# Nanobody design against the phage ABA sandwich domain-containing protein from Desulfovibrionaceae

Target sequence: MSELIIEDLEKQLDEFFGAELPDRALQDVNVALQVAEMVKCKGYSFQMEDLCRRSMDESMWRASFSKDGEDFYVDDARAAVAVCAAVVKALG

Starting nanobody (VHH): QVQLQESGGGLVQAGGSLRLSCVASGRPLSDDLPVWFRQAPGKERKFVAAIFKDFIMYAESVKGRFTISRDNAKNTVHLQMNSLKPEDTAVYYCHSSDEDTDQHYWGKGTQVTVSS

Here is the predicted structure of the unmutated complex.
Amino acid sequence: MSELIIEDLEKQLDEFFGAELPDRALQDVNVALQVAEMVKCKGYSFQMEDLCRRSMDESMWRASFSKDGEDFYVDDARAAVAVCAAVVKALG
Amino acid sequence: QVQLQESGGGLVQAGGSLRLSCVASGRPLSDDLPVWFRQAPGKERKFVAAIFKDFIMYAESVKGRFTISRDNAKNTVHLQMNSLKPEDTAVYYCHSSDEDTDQHYWGKGTQVTVSS
Repeated sequence: MSELIIEDLEKQLDEFFGAELPDRALQDVNVALQVAEMVKCKGYSFQMEDLCRRSMDESMWRASFSKDGEDFYVDDARAAVAVCAAVVKALG
Repeated sequence: QVQLQESGGGLVQAGGSLRLSCVASGRPLSDDLPVWFRQAPGKERKFVAAIFKDFIMYAESVKGRFTISRDNAKNTVHLQMNSLKPEDTAVYYCHSSDEDTDQHYWGKGTQVTVSS
């Protein structure tokens, strides 16, 4: 399955952040980027790209974390999901 | 209906400065995530800087050189770009997304060209 499951991501985020996890991180990219900033405080570099060059009406988001020469990224049409899944991949 | 209009681009020598502005209509930027992206020829649009109520985030390549700020009274976001390098050459886009939908809004872009 190439599609990310929100319920699984919520469990994994809760394992890493617990009570510090802001509500709606997987639904609101503003909140997802707050979570990304928490990961940057652990020494990661963050990058985000829109991979859909030909269309301004559609997006495929790539969210990336890098630390110590290791790169972790996730692509998803949902910006908040891409960011949060990349967080899980980087911290997992 | 949300509309975003960028301005302030131009041609500048390496080491110079430019100040970009993004004016929004149809929706307060204070309710959204204003983000600057840039697109070099043949590349994807890449994150540059974002501003929230309580925090600001920069791409590593611009940290320390660029400053994002917001003027809520004018519904405007600014990007102050200092110490410009040729690799900063790109079309700069203002982006906003609605937190309650998957709706993404882009401006038409403003060209920044940094000559060596």

All structures and outcomes here are computed predictions, and none comes from an experiment.

## The CDR loops and the target helix

The first candidate carries Leu33Met in the binder's CDR1 (numbering is sequential along each chain). Computed binding goes down. In the parent, meaning the best design so far, this leucine packs against target Val29, Asn30 and Leu33, and its backbone hydrogen-bonds to Asn30. The methionine variant cannot be placed reliably on the target, so its contacts are unknown.

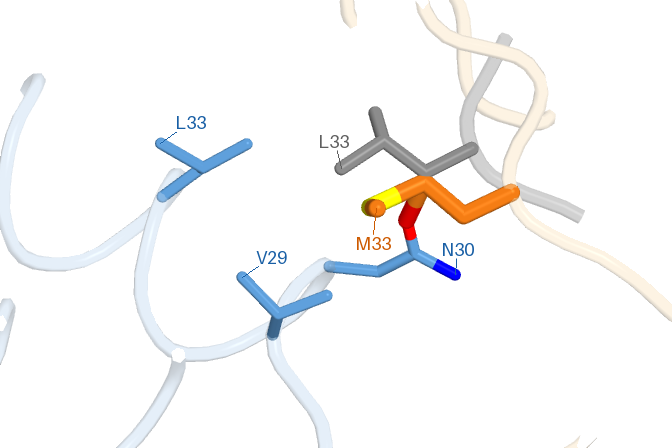
Binder Leu33Met beside target Val29, Asn30 and Leu33, with the old side chain in gray, the new one in orange and target residues in blue. The close-ups each come from a single predicted structure, whose polar contacts are dashed; the description keeps to bonds found in a majority of the models.

With Leu33Phe, Met57Leu, Ser97Leu and His104Ala together, computed binding also goes down. The parent's Met57 lies across target Leu33, Ala36, Glu37 and Lys40 on the helix and reaches Phe46 on a strand, while binder His104 rests on target Trp61. No dependable complex emerges, and the loss cannot be assigned to any one substitution.

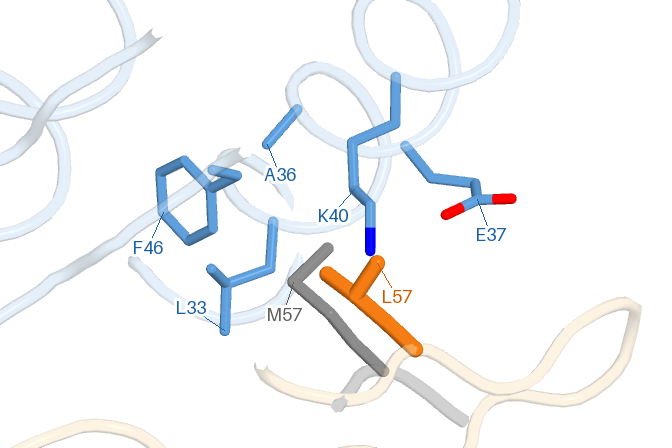
Binder Met57Leu with target Leu33, Ala36, Glu37, Lys40 and Phe46.

Combining Asp32Leu, Phe52Ile, Phe55Tyr and Glu99Arg sends computed binding down. In the parent, Phe52 covers target Asn30 and Leu33, and Phe55 covers target Leu33, Gln34 and Glu37. Arginine at binder position 99 removes a negative charge near target Asp28, which might be expected to help, but the candidate's placement is too uncertain to show what any new side chain does.

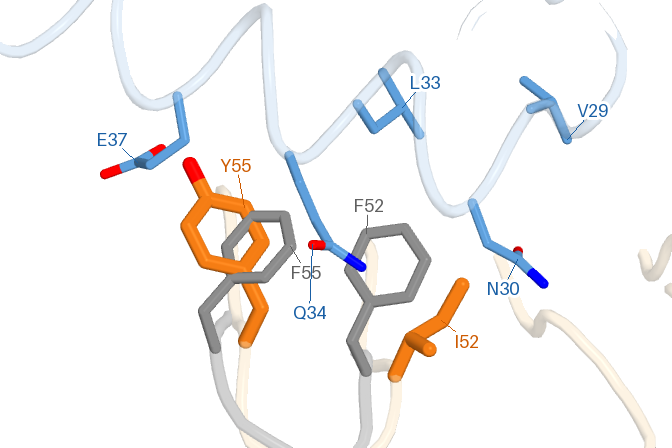
Binder Phe55Tyr and Phe52Ile, laid onto the parent's pose, near target Asn30, Leu33, Gln34 and Glu37.

The next candidate has Asp31Leu, Leu33Arg, Met57Tyr and Tyr58Phe, and its computed binding goes down sharply. It puts a charge where binder Leu33 meets a largely nonpolar patch and a bulky ring in place of the flexible Met57. Either could be costly, though there is no trustworthy structure to check. The starting design remains the parent.

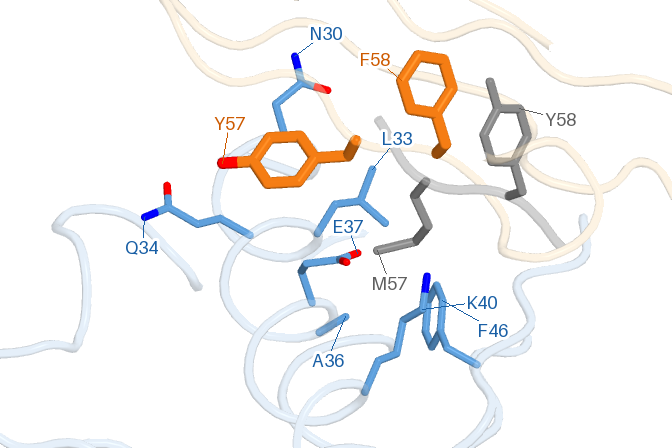
Binder Met57Tyr and Tyr58Phe with target Leu33, Glu37, Lys40 and Phe46.

## The base of CDR3 and target Trp61

His95Phe is tried alone, and computed binding goes up by a large margin. Both the old and new rings pack against target Trp61. Binder Phe37 gains contact with target Met48, while binder Leu33 loses its packing on target Val29 and Leu33, and binder Gly42 loses a hydrogen bond to target Arg53. A plausible reading is that a fully nonpolar ring suits the tryptophan's surroundings better than a polar imidazole. This candidate becomes the parent.

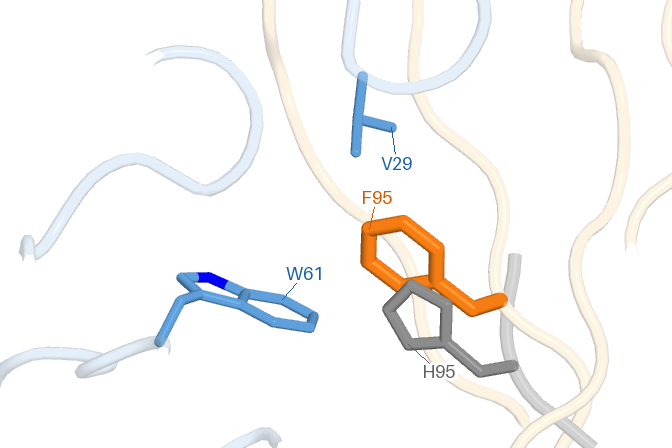
Binder His95Phe beside target Val29 and Trp61.

## The helix face and the neighboring target loop

Ala50Ser, Phe52Tyr, Phe55Ser and Met57Arg, all in CDR2, take computed binding far down. The parent's Phe52 and Phe55 both lean on target Gln34, and its Met57 still spans helix and strand. Every substitution makes this surface more polar, and arginine could bring positive charge near target Lys40. These are only likely causes, because the prediction settles on no clear arrangement.

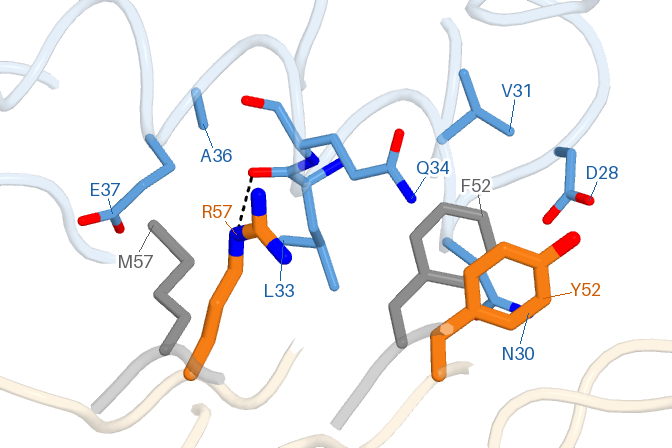
Binder Met57Arg and Phe52Tyr with target Asn30, Leu33, Gln34 and Glu37.

When Leu33Ala, Ile56Thr, Met57Leu and Ser97Tyr are combined, computed binding goes up. Binder Ser97 only grazes target Val29, whereas Tyr97 packs against target Asp28 and Val29 and hydrogen-bonds to the backbone of target Gln27. Binder Leu57 keeps the methionine's contacts except target Ala36, binder Thr56 brushes target Glu37, and binder Ala33 makes no lasting contact. The tyrosine's reach into the loop is an appealing explanation, but it is not tested alone. All four substitutions are carried forward.

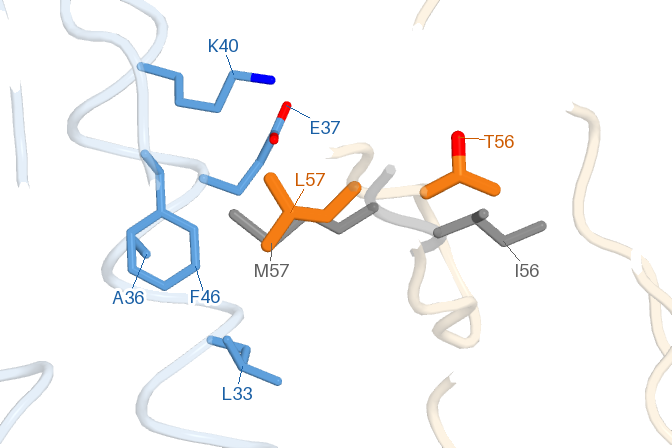
Binder Met57Leu and Ile56Thr with target Leu33, Ala36, Glu37, Lys40 and Phe46.

On this parent, Phe52Tyr, Phe55Asn, Thr56Ser and Tyr97Trp bring computed binding down. Binder Trp97 merely skims target Gln27 and Val29, without the tyrosine's hydrogen bond. Binder Asn55 contacts target Gln34, including through a backbone hydrogen bond, but gives up target Glu37. Thinner contact with both loop and helix may outweigh the gains elsewhere, such as binder Val35 against target Leu33.

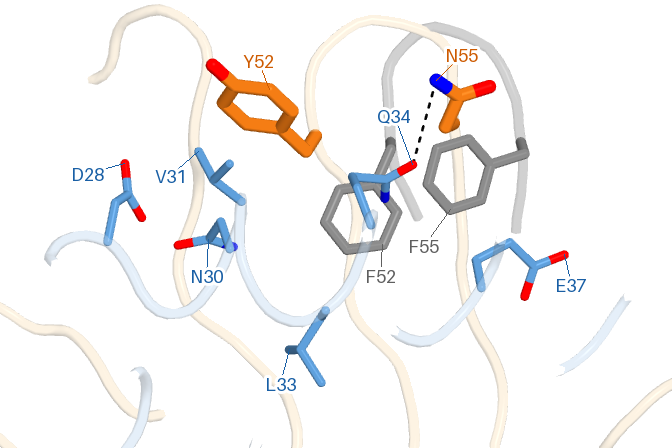
Binder Phe52Tyr and Phe55Asn near target Asn30, Val31, Gln34 and Glu37.

A candidate with Val35Asp, Phe52Leu, Tyr58Trp and Tyr97Leu sees computed binding go down steeply. Leucine has no hydroxyl to replace that of binder Tyr97, and aspartate introduces a charge where binder Val35 sits near the hydrophobic target Leu33. The binding orientation is unresolved, so both explanations rest on the parent's structure.

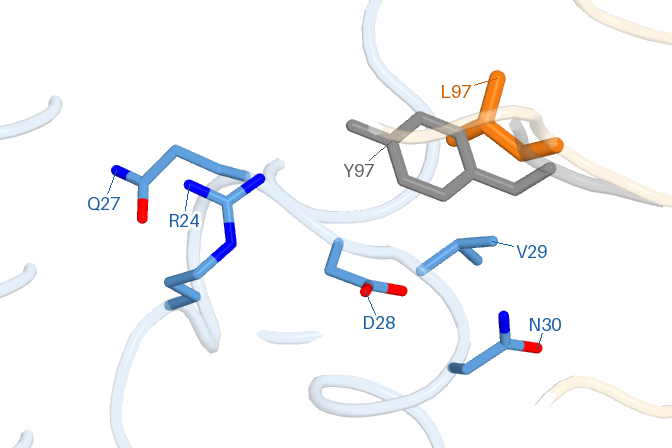
Binder Tyr97Leu, laid onto the parent's pose, with target Arg24, Gln27, Asp28 and Val29.

## The CDR1 edge near target Asp28

Leu29Ile, Asp31Ser, Asp32Ile and Asp54Gln come next, and computed binding goes up. Among the residues replaced, only binder Asp32 touches the target steadily, resting on Asn30 and lying near the like-charged Asp28. Binder Ile32 makes only faint contact with target Asn30 but is uncharged. Relief of repulsion is a reasonable inference, although three aspartates leave together and none is isolated. This candidate is the new parent.

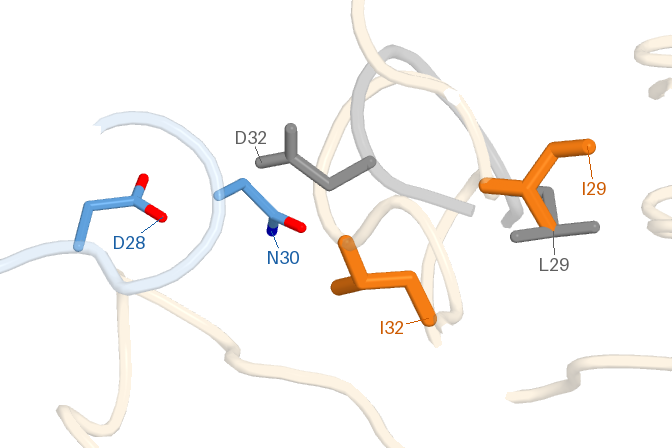
Binder Asp32Ile and Leu29Ile with target Asp28 and Asn30.

## The central contacts and their rim

Phe95His restores the original histidine, and computed binding goes down. The parent's Phe95 packs against target Val29 and Trp61, whereas histidine hardly reaches Trp61. Binder Tyr97 also loses a hydrogen bond to target Arg24. A new salt bridge from binder Lys46 to target Glu49 and packing of binder His104 on target Trp61 evidently do not compensate. Single substitutions in both directions now favor phenylalanine here.

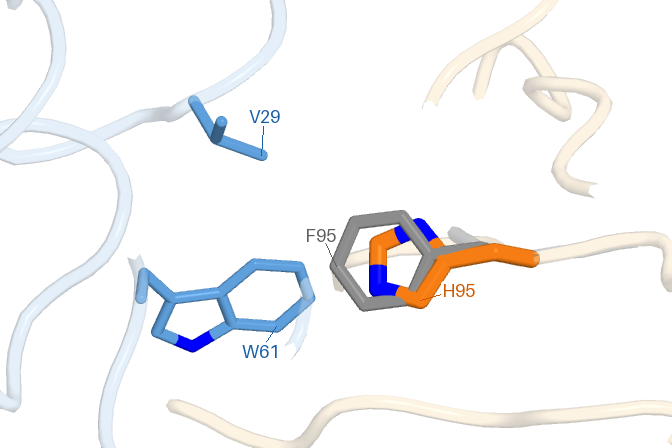
Binder Phe95His beside target Val29 and Trp61.

With Phe52Thr, Phe55Trp, Leu57Ile and Tyr97Phe, computed binding goes a long way down. Binder Ile57 keeps target Leu33 and Glu37 but loses Lys40 and Phe46, perhaps because isoleucine branches closer to the backbone than leucine. Binder Thr52 scarcely meets the helix, and Trp55 loses target Leu33. Binder Phe97 retains only target Val29, lacking the hydroxyl for bonds to target Arg24 and Gln27. Contact thins at every substituted position, so the cause may be shared.

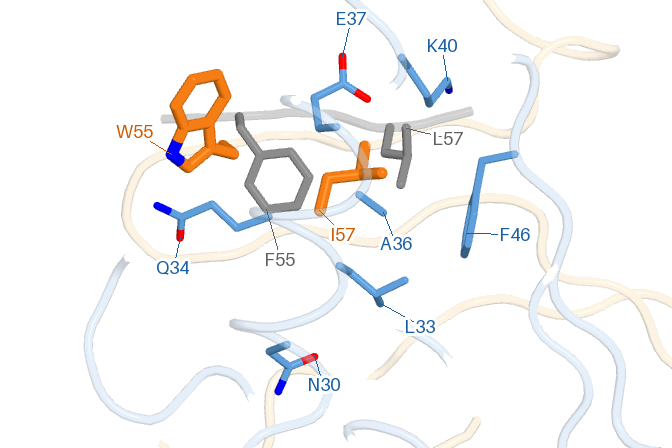
Binder Leu57Ile and Phe55Trp with target Leu33, Gln34, Glu37, Lys40 and Phe46.

The set Val35Met, Phe55Pro, Leu57Ile and Asp102Asn drives computed binding sharply down. Binder Met35 gains packing on target Val29 and Leu33, but Pro55 trades the phenylalanine's broad helix contact for a light touch on target Gln34. Binder Ile57 again misses target Lys40 and Phe46. The binder's framework Phe47 also loses target Phe46 and its hydrogen bond to target Gln47, suggesting that the disturbance spreads to the strand.

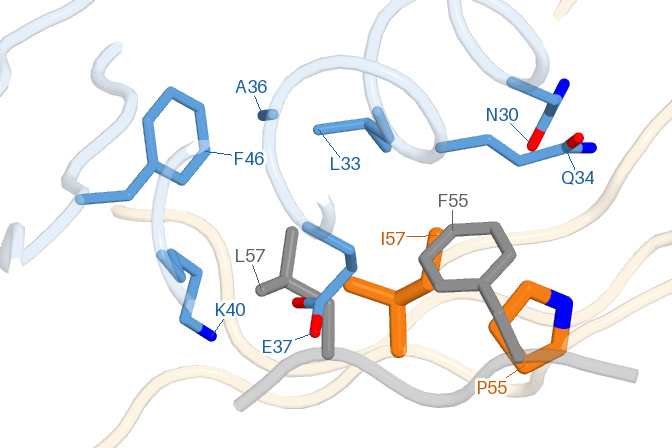
Binder Leu57Ile and Phe55Pro with target Leu33, Gln34, Glu37, Lys40 and Phe46.

Pro28Thr alone leaves computed binding about level. Neither side chain at this CDR1 position keeps in contact with the target, which fits the lack of effect. The parent retains proline.

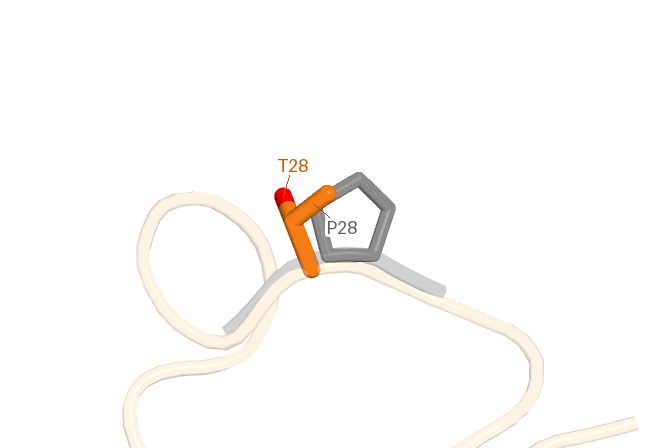
Binder Pro28Thr, with no target residue close enough to be drawn.

For Phe52Tyr on its own, computed binding is essentially unchanged. Either ring lies against target Asn30 and Val31, so the hydroxyl appears to add little. Binder Phe95 loses contact with target Val29 at no evident cost. This suggests that Phe52Tyr is not the main problem in the earlier combinations containing it, although those have different parents. The substitution is not kept.

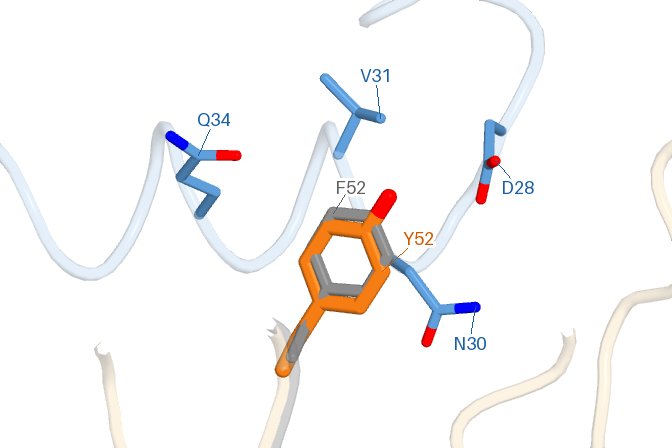
Binder Phe52Tyr near target Asp28, Asn30, Val31 and Gln34.

Ala33Phe, Leu57Phe, Phe95His and Tyr97Leu are introduced together, and computed binding goes down heavily. The prediction offers no reliable view of the new contacts. Phe95His is already unfavorable alone, and leucine cannot make the side-chain hydrogen bonds of binder Tyr97. The larger rings at binder positions 33 and 57 might also crowd the target helix.

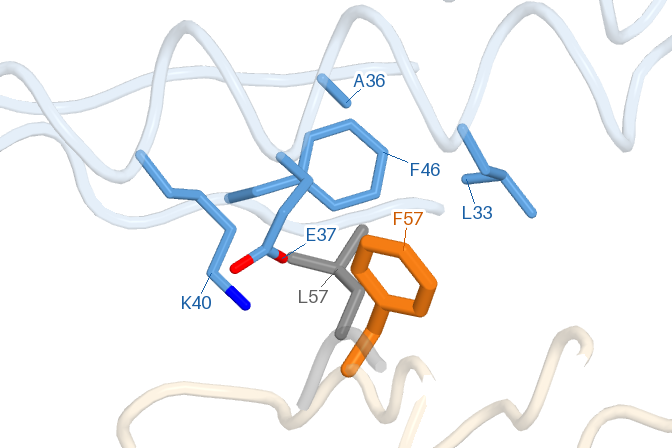
Binder Leu57Phe with target Leu33, Ala36, Glu37, Lys40 and Phe46.

In the candidate bearing Phe55Tyr, Thr56Ser, Phe95Leu and Tyr97Arg, computed binding goes down. Binder Arg97 preserves the hydrogen bond to the backbone of target Gln27 but sits near the like-charged target Arg24, whose salt bridge with binder Glu99 disappears. Binder Leu95 still meets target Trp61, though neither it nor Arg97 packs against target Val29. Binder Tyr55 holds only target Gln34. Repulsion and reduced packing may both contribute.

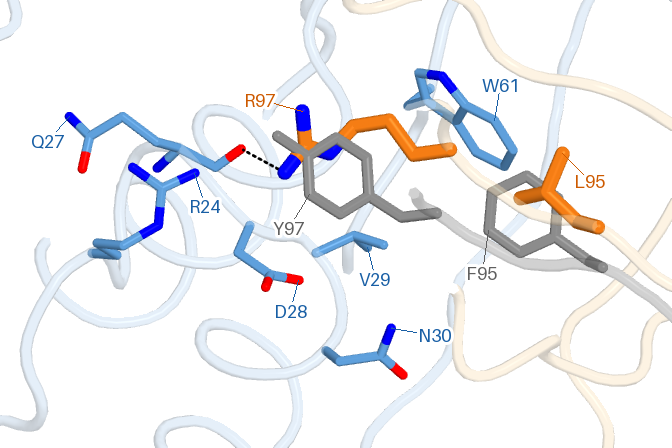
Binder Tyr97Arg and Phe95Leu with target Arg24, Gln27, Asp28, Val29 and Trp61.

After Val35Ile, Phe52Tyr, Glu99Asp and Asp102Ser, computed binding holds roughly steady. Binder Ile35 now packs against target Leu33, and binder Arg45, Tyr93 and Trp106 pick up target Met56. Meanwhile, the binder's shorter Asp99 forms no salt bridge with target Arg24, and binder Tyr97 loses its hydrogen bond to the same arginine. Gains and losses may cancel, and the parent stays.

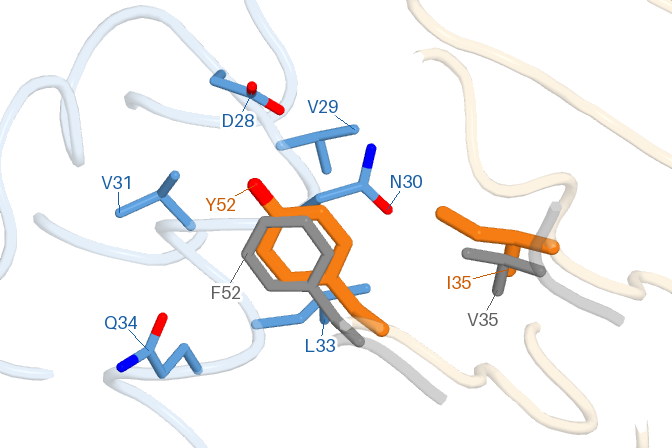
Binder Phe52Tyr and Val35Ile near target Val29, Asn30, Val31 and Leu33.

Ile32Ser, Ala33Leu, Phe55Met and Leu57Ile together push computed binding far down. Binder Leu33 forms a backbone hydrogen bond to target Asn30, but Met55 keeps only target Gln34, and Ile57 once more falls short of target Lys40 and Phe46. Hydrogen bonds from binder Phe47 to target Gln47 and from binder Tyr97 to target Gln27 also disappear. A looser CDR2 fit is a likely contributor, and extra contacts by binder Arg45 do not appear to offset it.

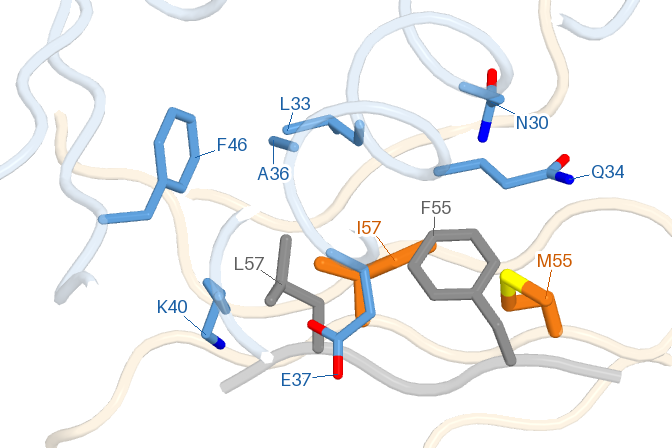
Binder Leu57Ile and Phe55Met with target Leu33, Gln34, Glu37, Lys40 and Phe46.

## The whole interface

The best design carries Leu29Ile, Asp31Ser, Asp32Ile, Leu33Ala, Asp54Gln, Ile56Thr, Met57Leu, His95Phe and Ser97Tyr. Its computed binding is far above that of the start, and its interface is predicted with confidence.

Final sequence: QVQLQESGGGLVQAGGSLRLSCVASGRPISSIAPVWFRQAPGKERKFVAAIFKQFTLYAESVKGRFTISRDNAKNTVHLQMNSLKPEDTAVYYCFSYDEDTDQHYWGKGTQVTVSS

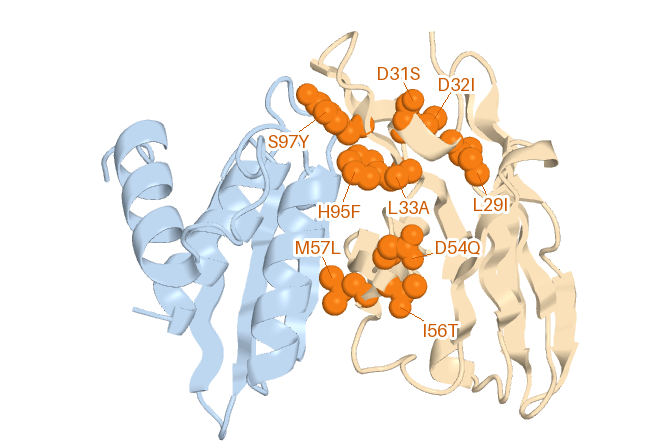
The whole final complex, with the target in pale blue, the binder in pale orange and side chains that differ from the start as orange spheres.

The predictions favor phenylalanine at binder position 95, against target Trp61. This is the best-supported preference, because it is tested alone in both directions. They also favor designs with tyrosine at binder position 97, where the ring covers target Asp28 and Val29 and the hydroxyl can bond to target Arg24 and the Gln27 backbone. Every candidate replacing that tyrosine has lower computed binding, always alongside other substitutions.

Along the target helix, the favored binder surface is hydrophobic: phenylalanine or tyrosine at 52, phenylalanine at 55, and leucine at 57, reaching target Lys40 and Phe46. Isoleucine at 57 consistently loses that reach and accompanies large predicted losses, although each such candidate also replaces Phe55.

The unchanged framework supplies much of the remaining modelled interface. Binder Arg45 and Phe47 pair backbone to backbone with target Asp50 and Met48, respectively, Arg45 adds a salt bridge to that aspartate, and binder Phe37 and Trp106 rest on target Trp61. Alternatives at these positions are untested.

On the weaker evidence of combined substitutions, the predictions favor an uncharged binder residue 32 near target Asp28. They also argue against arginine at binder position 97 beside target Arg24, charges at binder positions 33, 35 and 57, and bulky rings at binder positions 33 and 57.